# Nanobody recognition of a MAGE domain-containing protein

The target is a MAGE domain-containing protein from Rhabditida, possibly a single domain of it.

Target sequence: MKFRFVGGMPCPDWILAEIAEFSKITAIKFKIWCSVVVDHIKLDDRQWGEEHMKRLNPDGNFEEKVMKGMIAALVFIFEKSAKSRCSAEDLEKEMQQLGLPSGAKGPLYL

Starting nanobody (VHH), numbered sequentially: EVQLQASGGGFVQPGGSLRLSCAASGSTSSISIIGWFRQAPGKEREFVSAIDTGGSDDSYYADSVKGRFTISRDNSKNTVYLQMNSLRAEDTATYYCAPPWALFRRNADKYWGQGTQVTVSS

Predicted starting complex, target first:
């Protein structure tokens, strides 16, 4: 299956693996993660410290290593979507097709 | 950039109620989540509640306020509300509304503004 957010290519296997981790959180928590990641990308801030991890994971459900992979997947998705000129609407549809919780509406891309 | 203004604080006895308002202006289409946060003197700013303003109205609450506080919004006014019932002394704090990423920015005090004071006391 081909996706617009990656320029009409199949979704990378490592992204599919990370998407499975996001199925463990509610849609509003997923949107919060997306909002934070998009803000960091816009500020060109790629450093994710221990406090960021704690604030994104208040229930302690994920190990730090797992969270770093999840964050890296979101960074990839948003940056690749921007480079591919994927609309916010198409990105939301494709994220839902991949099994993510209903995504954040609005600025889902750079 | 979006601008968020919190208001509606005051003095109330334990067990009382207050309703806070968060008025949004500016680039409101860039915001899909609005949160309430609070900070008591000498303590760190903590999360209170959040609402999805992008269509679903899903809400999320810190355990300490669940069942007592209700977050909601008015689509026609770009306004989010926090209804606070069964107030306790430990709810005393300055309350702020902000997007979730505000906790992750440097110079957060400048961004958060003055907030609105809630005081729960006999």

All structures and effects on binding are computational estimates, and none has been measured experimentally.

## 1. A50S

A50S, in CDR2, is predicted to impair binding severely. The binder's Ala50 only grazes target Ile28 and Ile32, and with serine no reliable binding arrangement emerges. A hydroxyl may be poorly accommodated beside these hydrocarbon side chains, although such light contact hardly explains so large a loss.

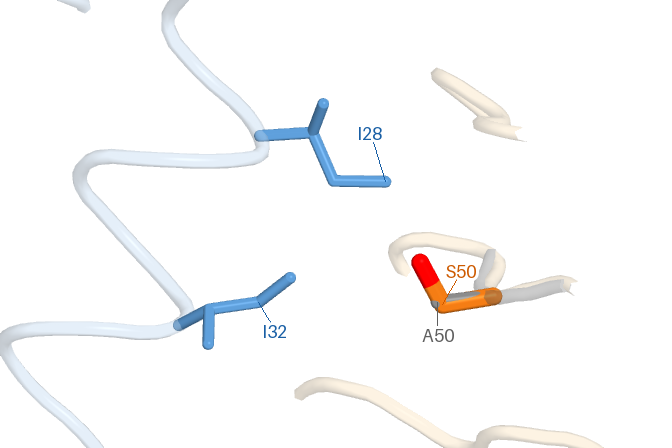
A50S overlaid on the earlier pose, with the old side chain gray, the new one orange, and target Ile28 and Ile32 blue. These views use one predicted model apiece and draw its polar contacts as dashes; the description keeps to bonds found in a majority of the models.

## 2. R105N

With R105N, in CDR3, predicted affinity decreases. The binder's Arg105 forms a salt bridge with target Asp39 and rests against Leu43. Asparagine keeps both partners but replaces the charge pair with a hydrogen bond, plausibly a weaker link with nothing gained in return.

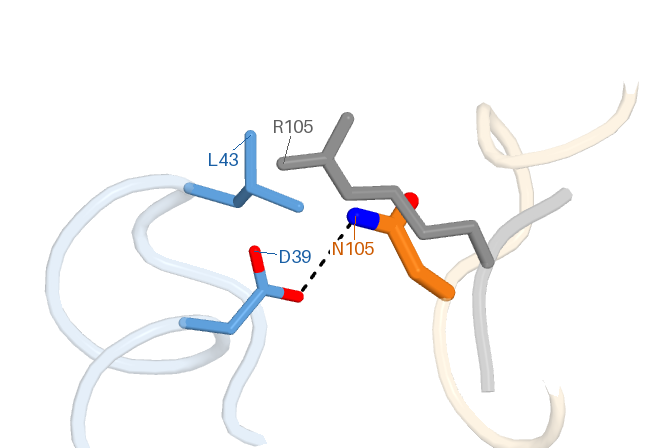
R105N beside target Asp39 and Leu43.

## 3. G54R/L103D/F104L

G54R/L103D/F104L outperforms the starting design in silico and becomes the current lead. In CDR3, Leu103 meets target Arg55 through packing and a backbone hydrogen bond, whereas Asp103 forms a salt bridge with it. The binder's Leu104 keeps phenylalanine's contacts with target Val36, His52 and Arg55, exchanging His40 and Leu56 for Glu51. In CDR2, position 54 stays peripheral, brushing target Tyr109 instead of Lys105.

Elsewhere, binder Phe47 gains contact with target Ile32 and Arg55, and binder Asp58 pairs with target Lys31, while binder Ile33 and Pro100 leave target Ile32. Better charge pairing may contribute, but no single change can be credited.

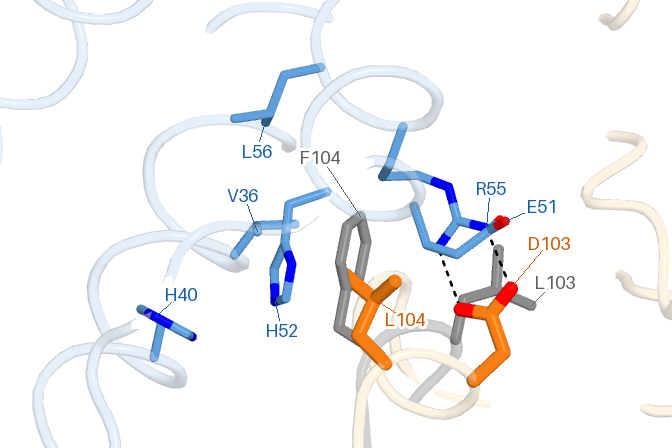
F104L and L103D among target Val36, His40, Glu51, His52, Arg55 and Leu56.

## 4. P100F

The modelled interface deteriorates sharply with P100F. In CDR3, phenylalanine preserves proline's backbone hydrogen bond to target Arg55 and adds packing against Ile32 and Ser35. However, binder Phe47 and Trp101 lose their respective packing on those two residues, suggesting that the ring crowds its neighbors. Binder Asp58 also loses its salt bridge, and a new one between binder Lys66 and target Asp59 does not compensate.

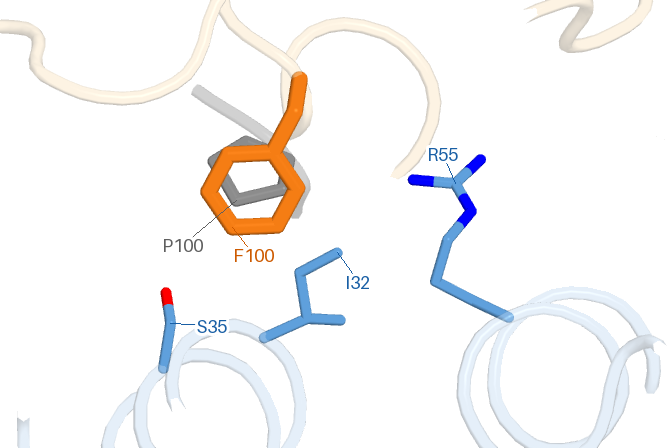
P100F with target Ile32, Ser35 and Arg55.

## 5. D58Y

D58Y leaves predicted affinity essentially unchanged and is not retained. In CDR2, Asp58 lies against target Ile28 and pairs with Lys31. Tyrosine gives up the salt bridge but covers target Ala27, Ile28 and Lys31, so broader packing may offset the lost charge.

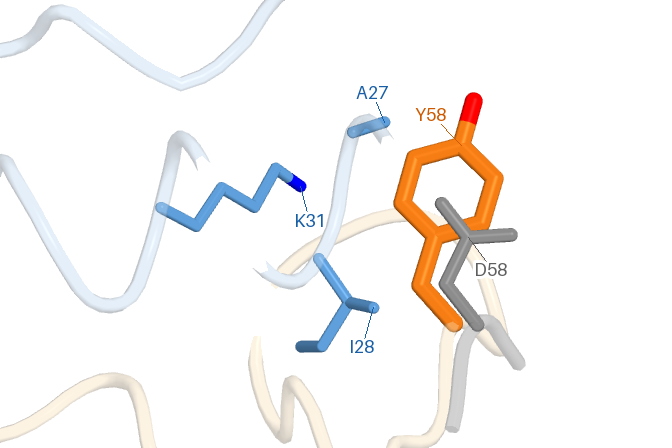
D58Y beside target Ala27, Ile28 and Lys31.

## 6. S30G/D58M/W101Y

S30G/D58M/W101Y greatly underperforms the current lead in silico. In CDR1, Gly30 loses a marginal contact with target Tyr109. Binder Met58 trades the salt bridge for the same packing partners as the tolerated tyrosine. Suspicion therefore falls on CDR3, where Tyr101 retains target Val36 and Asp39 but loses tryptophan's hydrogen bond and packing with Ser35, although this step does not isolate that change.

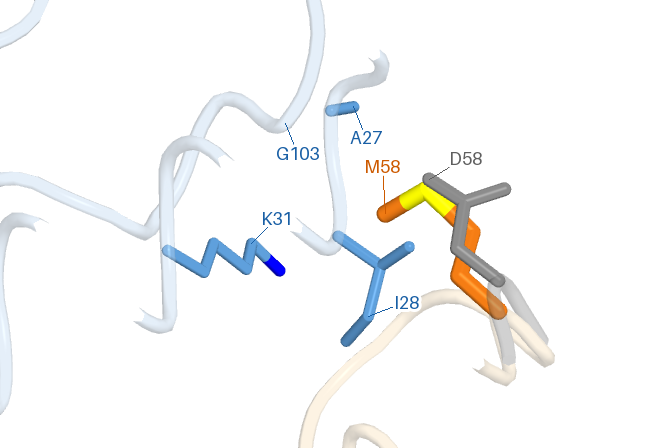
D58M with target Ala27, Ile28, Lys31 and Gly103.

## 7. D52Q

Predicted affinity decreases steeply with D52Q. Glutamine at this CDR2 position still lies against target Lys31 but cannot reproduce aspartate's salt bridge. The binder shifts, and its Asp58 loses both target Ile28 and the pairing with Lys31. The negative charge at position 52 thus appears to help anchor the loop.

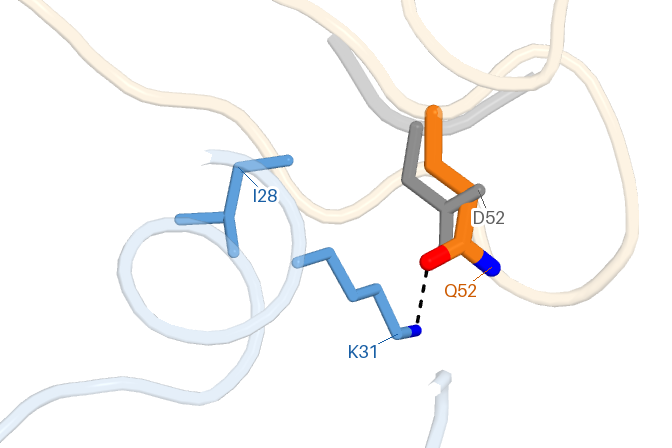
D52Q near target Ile28 and Lys31.

## 8. R54G/L104F/R105S

R54G/L104F/R105S is predicted to impair binding greatly. Binder Gly54 has no persistent partner, Phe104 reaches target Leu56 instead of Glu51, and Ser105 reduces the salt bridge with target Asp39 to a hydrogen bond. In the shifted complex, target Ile32 meets binder Ile33 and Pro100 instead of Phe47 and Tyr60, and binder Asp58 loses its salt bridge. The cost cannot be divided among the changes.

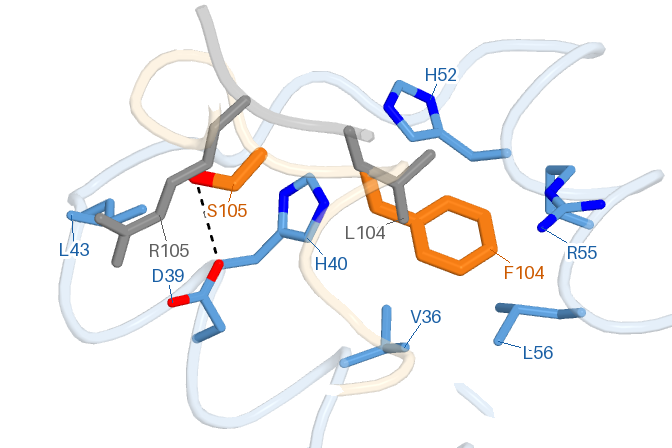
L104F and R105S among target Val36, Asp39, Leu43, His52, Arg55 and Leu56.

## 9. L104I

With L104I, the modelled interface deteriorates. Isoleucine maintains leucine's contacts with target Glu51, His52 and Arg55 but misses Val36. Since the two side chains are equal in size and both hydrophobic, shape is the likely cause: branching nearer the backbone seems to fill this site less well.

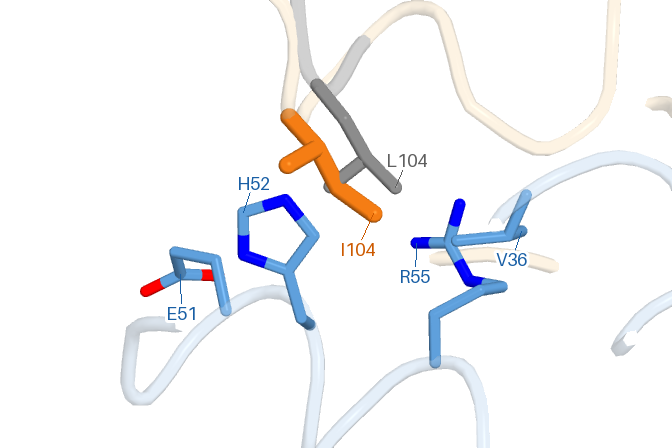
L104I with target Val36, Glu51, His52 and Arg55.

## 10. I51D/D52G/L104Y

I51D/D52G/L104Y underperforms by a wide margin in silico, yielding no dependable model of the complex. In CDR2, it charges a position that skims target Ile28 and removes the carboxylate at 52 that pairs with target Lys31. In CDR3, it enlarges the residue facing target Val36 and His52. Given step 7, losing binder Asp52 is a plausible contributor.

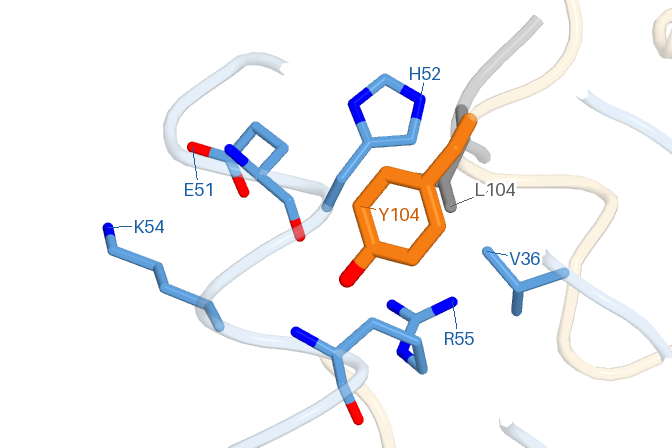
L104Y superimposed on the earlier pose, near target Val36, Glu51, His52, Lys54 and Arg55.

## 11. D52I/D103W/R105K

A large decrease in predicted affinity follows D52I/D103W/R105K. In the current lead, these positions form salt bridges with target Lys31, Arg55 and Asp39, respectively. Lysine conserves the positive charge, but isoleucine and tryptophan cannot replace the acids in their pairings. That explanation remains tentative because the variant cannot be placed reliably.

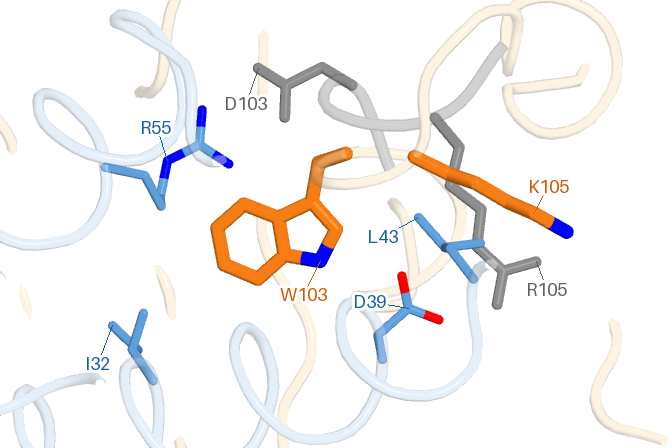
R105K and D103W overlaid on the earlier pose, with target Ile32, Asp39, Leu43 and Arg55.

## 12. S29E

S29E has no appreciable effect on predicted binding, and the current lead stands. In CDR1, Ser29 only brushes target Tyr109, and glutamate finds no lasting partner. The added charge probably remains in solvent.

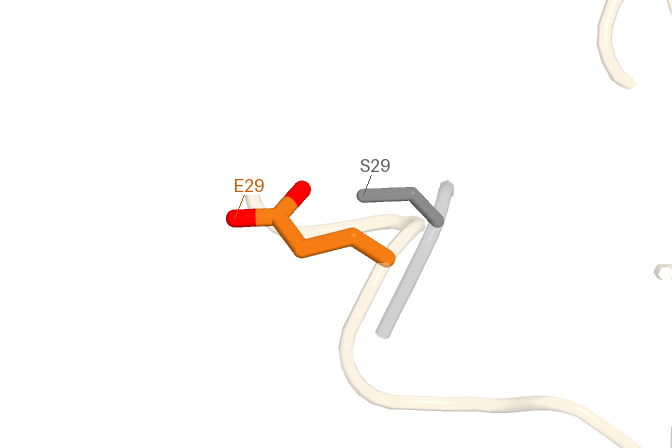
S29E, with no target residue near enough to show.

## 13. A50Y/D58T/S59N

The modelled interface deteriorates severely with the CDR2 changes A50Y/D58T/S59N. Binder Tyr50 packs against target Ile32 and hydrogen-bonds to Arg55, but framework Phe47 loses both partners and framework Tyr60 loses Ile32. Binder Thr58 forfeits the salt bridge and, like position 59 before and after, only grazes target Ile28. The tyrosine may displace better contacts than it supplies, though its effect is not isolated.

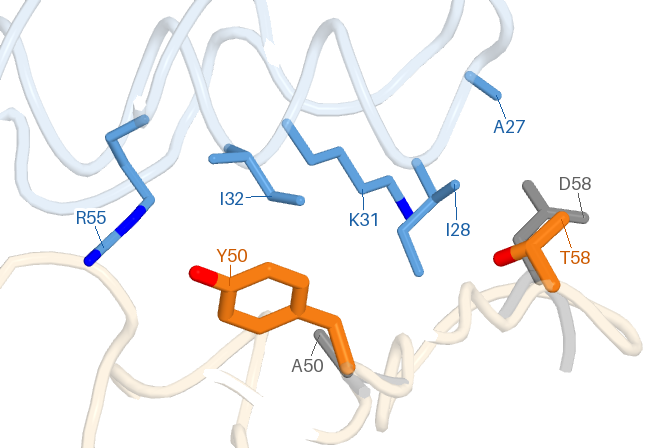
A50Y and D58T among target Ala27, Ile28, Lys31, Ile32 and Arg55.

## 14. S56A/S59T/L104K

S56A/S59T/L104K is predicted to impair binding strongly. The two CDR2 serines have only glancing contacts, whereas binder Leu104 is well packed. Lys104 gives up that packing for a faint contact with target Glu51, and the binder moves, with Phe47 leaving target Ile32 and Arg55 for Pro58. A charged side chain in leucine's place is the likeliest cause.

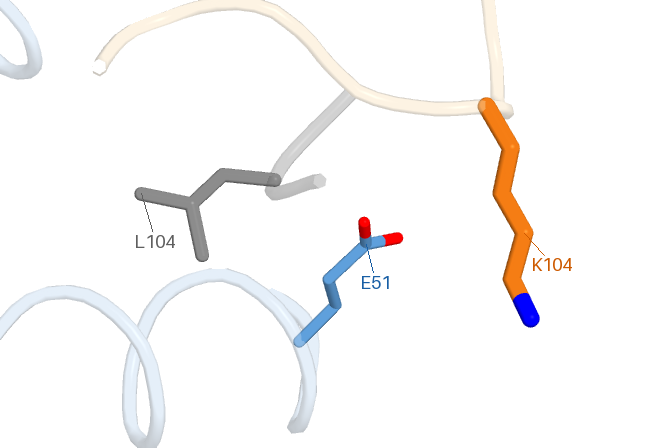
L104K near target Glu51, with the earlier binder superimposed on the new pose.

## 15. I33Y

With I33Y, predicted affinity decreases greatly. In CDR1, Ile33 rests against target Lys31, while the tyrosine variant finds no convincing binding orientation. The larger ring may not fit, but there are no trustworthy contacts to confirm this.

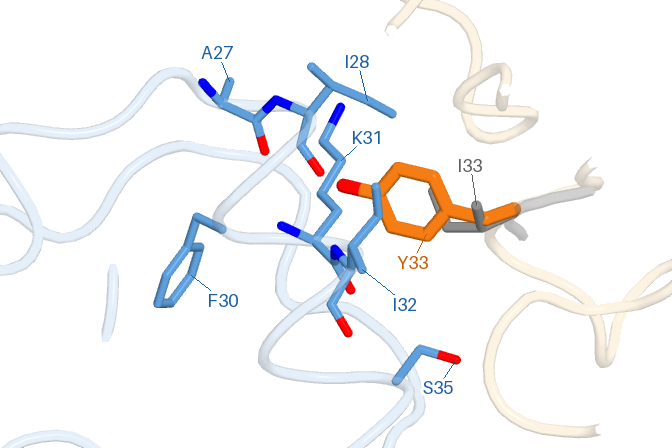
I33Y overlaid on the earlier pose, beside target Ala27, Ile28, Phe30, Lys31, Ile32 and Ser35.

## 16. R105N

R105N is predicted to improve binding and is carried into the current lead. Before the change, binder Arg105 pairs with target Asp39 but lacks the Leu43 packing seen in the starting design. Asparagine hydrogen-bonds to target Asp39 and restores that packing. The same change only sacrifices a salt bridge in step 2, whereas here it also adds a contact, which may explain the opposite outcomes.

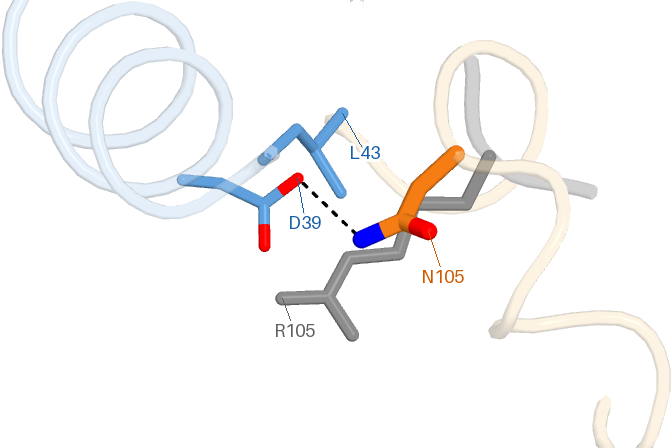
R105N with target Asp39 and Leu43.

## 17. I51F/S59L/L104T

I51F/S59L/L104T heavily underperforms the current lead in silico, and its placement is uncertain. Two CDR2 residues at the edge of target Ile28 grow bulkier, while binder position 104 becomes short, polar and branched near the backbone. Poorer packing against target Val36 would agree with step 9, but remains conjecture.

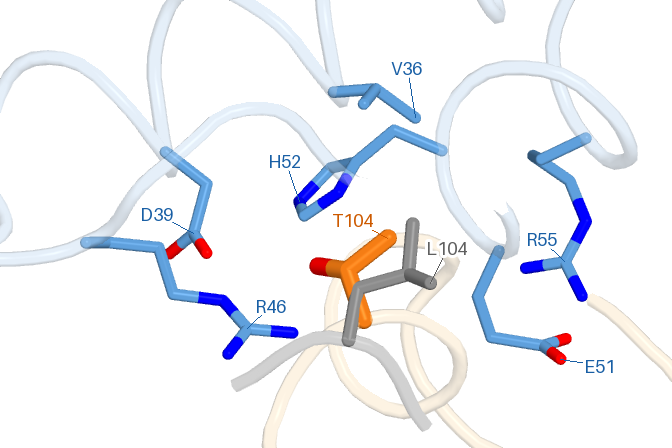
L104T superimposed on the earlier pose, among target Val36, Asp39, Arg46, Glu51, His52 and Arg55.

## 18. S56D/S59T/R106H

Predicted affinity holds roughly steady with S56D/S59T/R106H, which is not adopted. Binder positions 56 and 59 still only skim target Lys31 and Ile28, and CDR3 position 106 has no stable contact with either side chain. Framework Phe37 gains packing against target Arg55 without evident benefit.

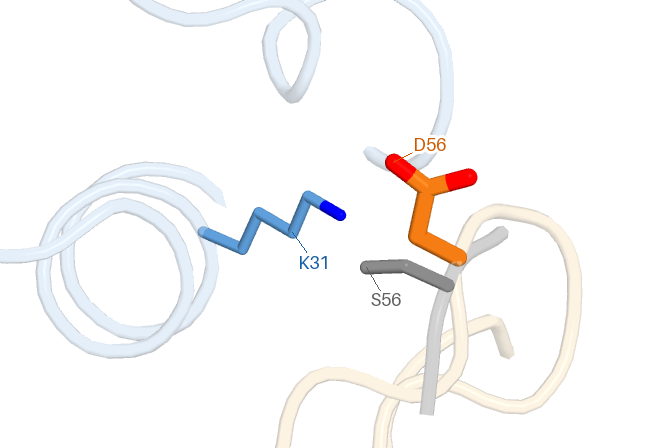
S56D near target Lys31.

## What the target asks of a binder

The best design is that of step 16, which carries G54R/L103D/F104L/R105N. Its interface is modelled with confidence, and it far outperforms the starting nanobody in silico.

Final sequence: EVQLQASGGGFVQPGGSLRLSCAASGSTSSISIIGWFRQAPGKEREFVSAIDTRGSDDSYYADSVKGRFTISRDNSKNTVYLQMNSLRAEDTATYYCAPPWADLNRNADKYWGQGTQVTVSS

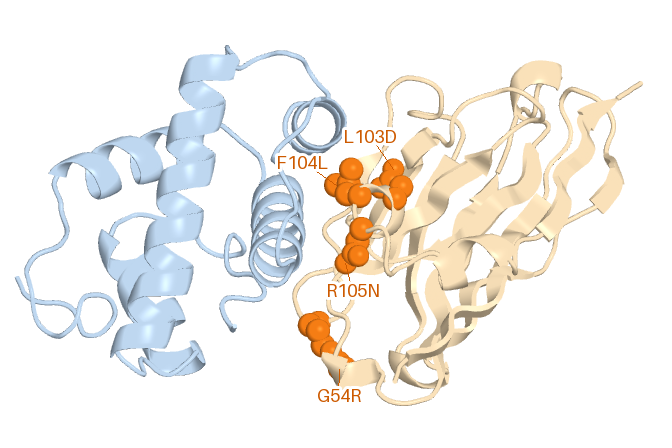
The final complex, with the target pale blue, the binder pale orange, and the G54R/L103D/F104L/R105N side chains as orange spheres.

The predictions favor acidic binder residues opposite two target cations: Asp52 at Lys31 and, less directly tested, Asp103 at Arg55. In CDR3, they favor Pro100, the broad ring of Trp101 across target Ser35, Val36 and Asp39, and a leucine at 104 that reaches target Val36. In this setting, binder Asn105 suits target Asp39 and Leu43.

Framework aromatics Phe47 and Tyr60 cover target Ile32, and the models prefer to keep binder Ile33 and the small Ala50. Binder position 58 accepts aspartate or tyrosine, while peripheral positions 29, 56, 59 and 106 tolerate some variation without gain.

The predictions disfavor neutralizing binder Asp52, placing aromatic rings at 33, 100 and probably 50, or altering Leu104, even to its isomer. A change rejected in one background can merit another look once its neighbors differ.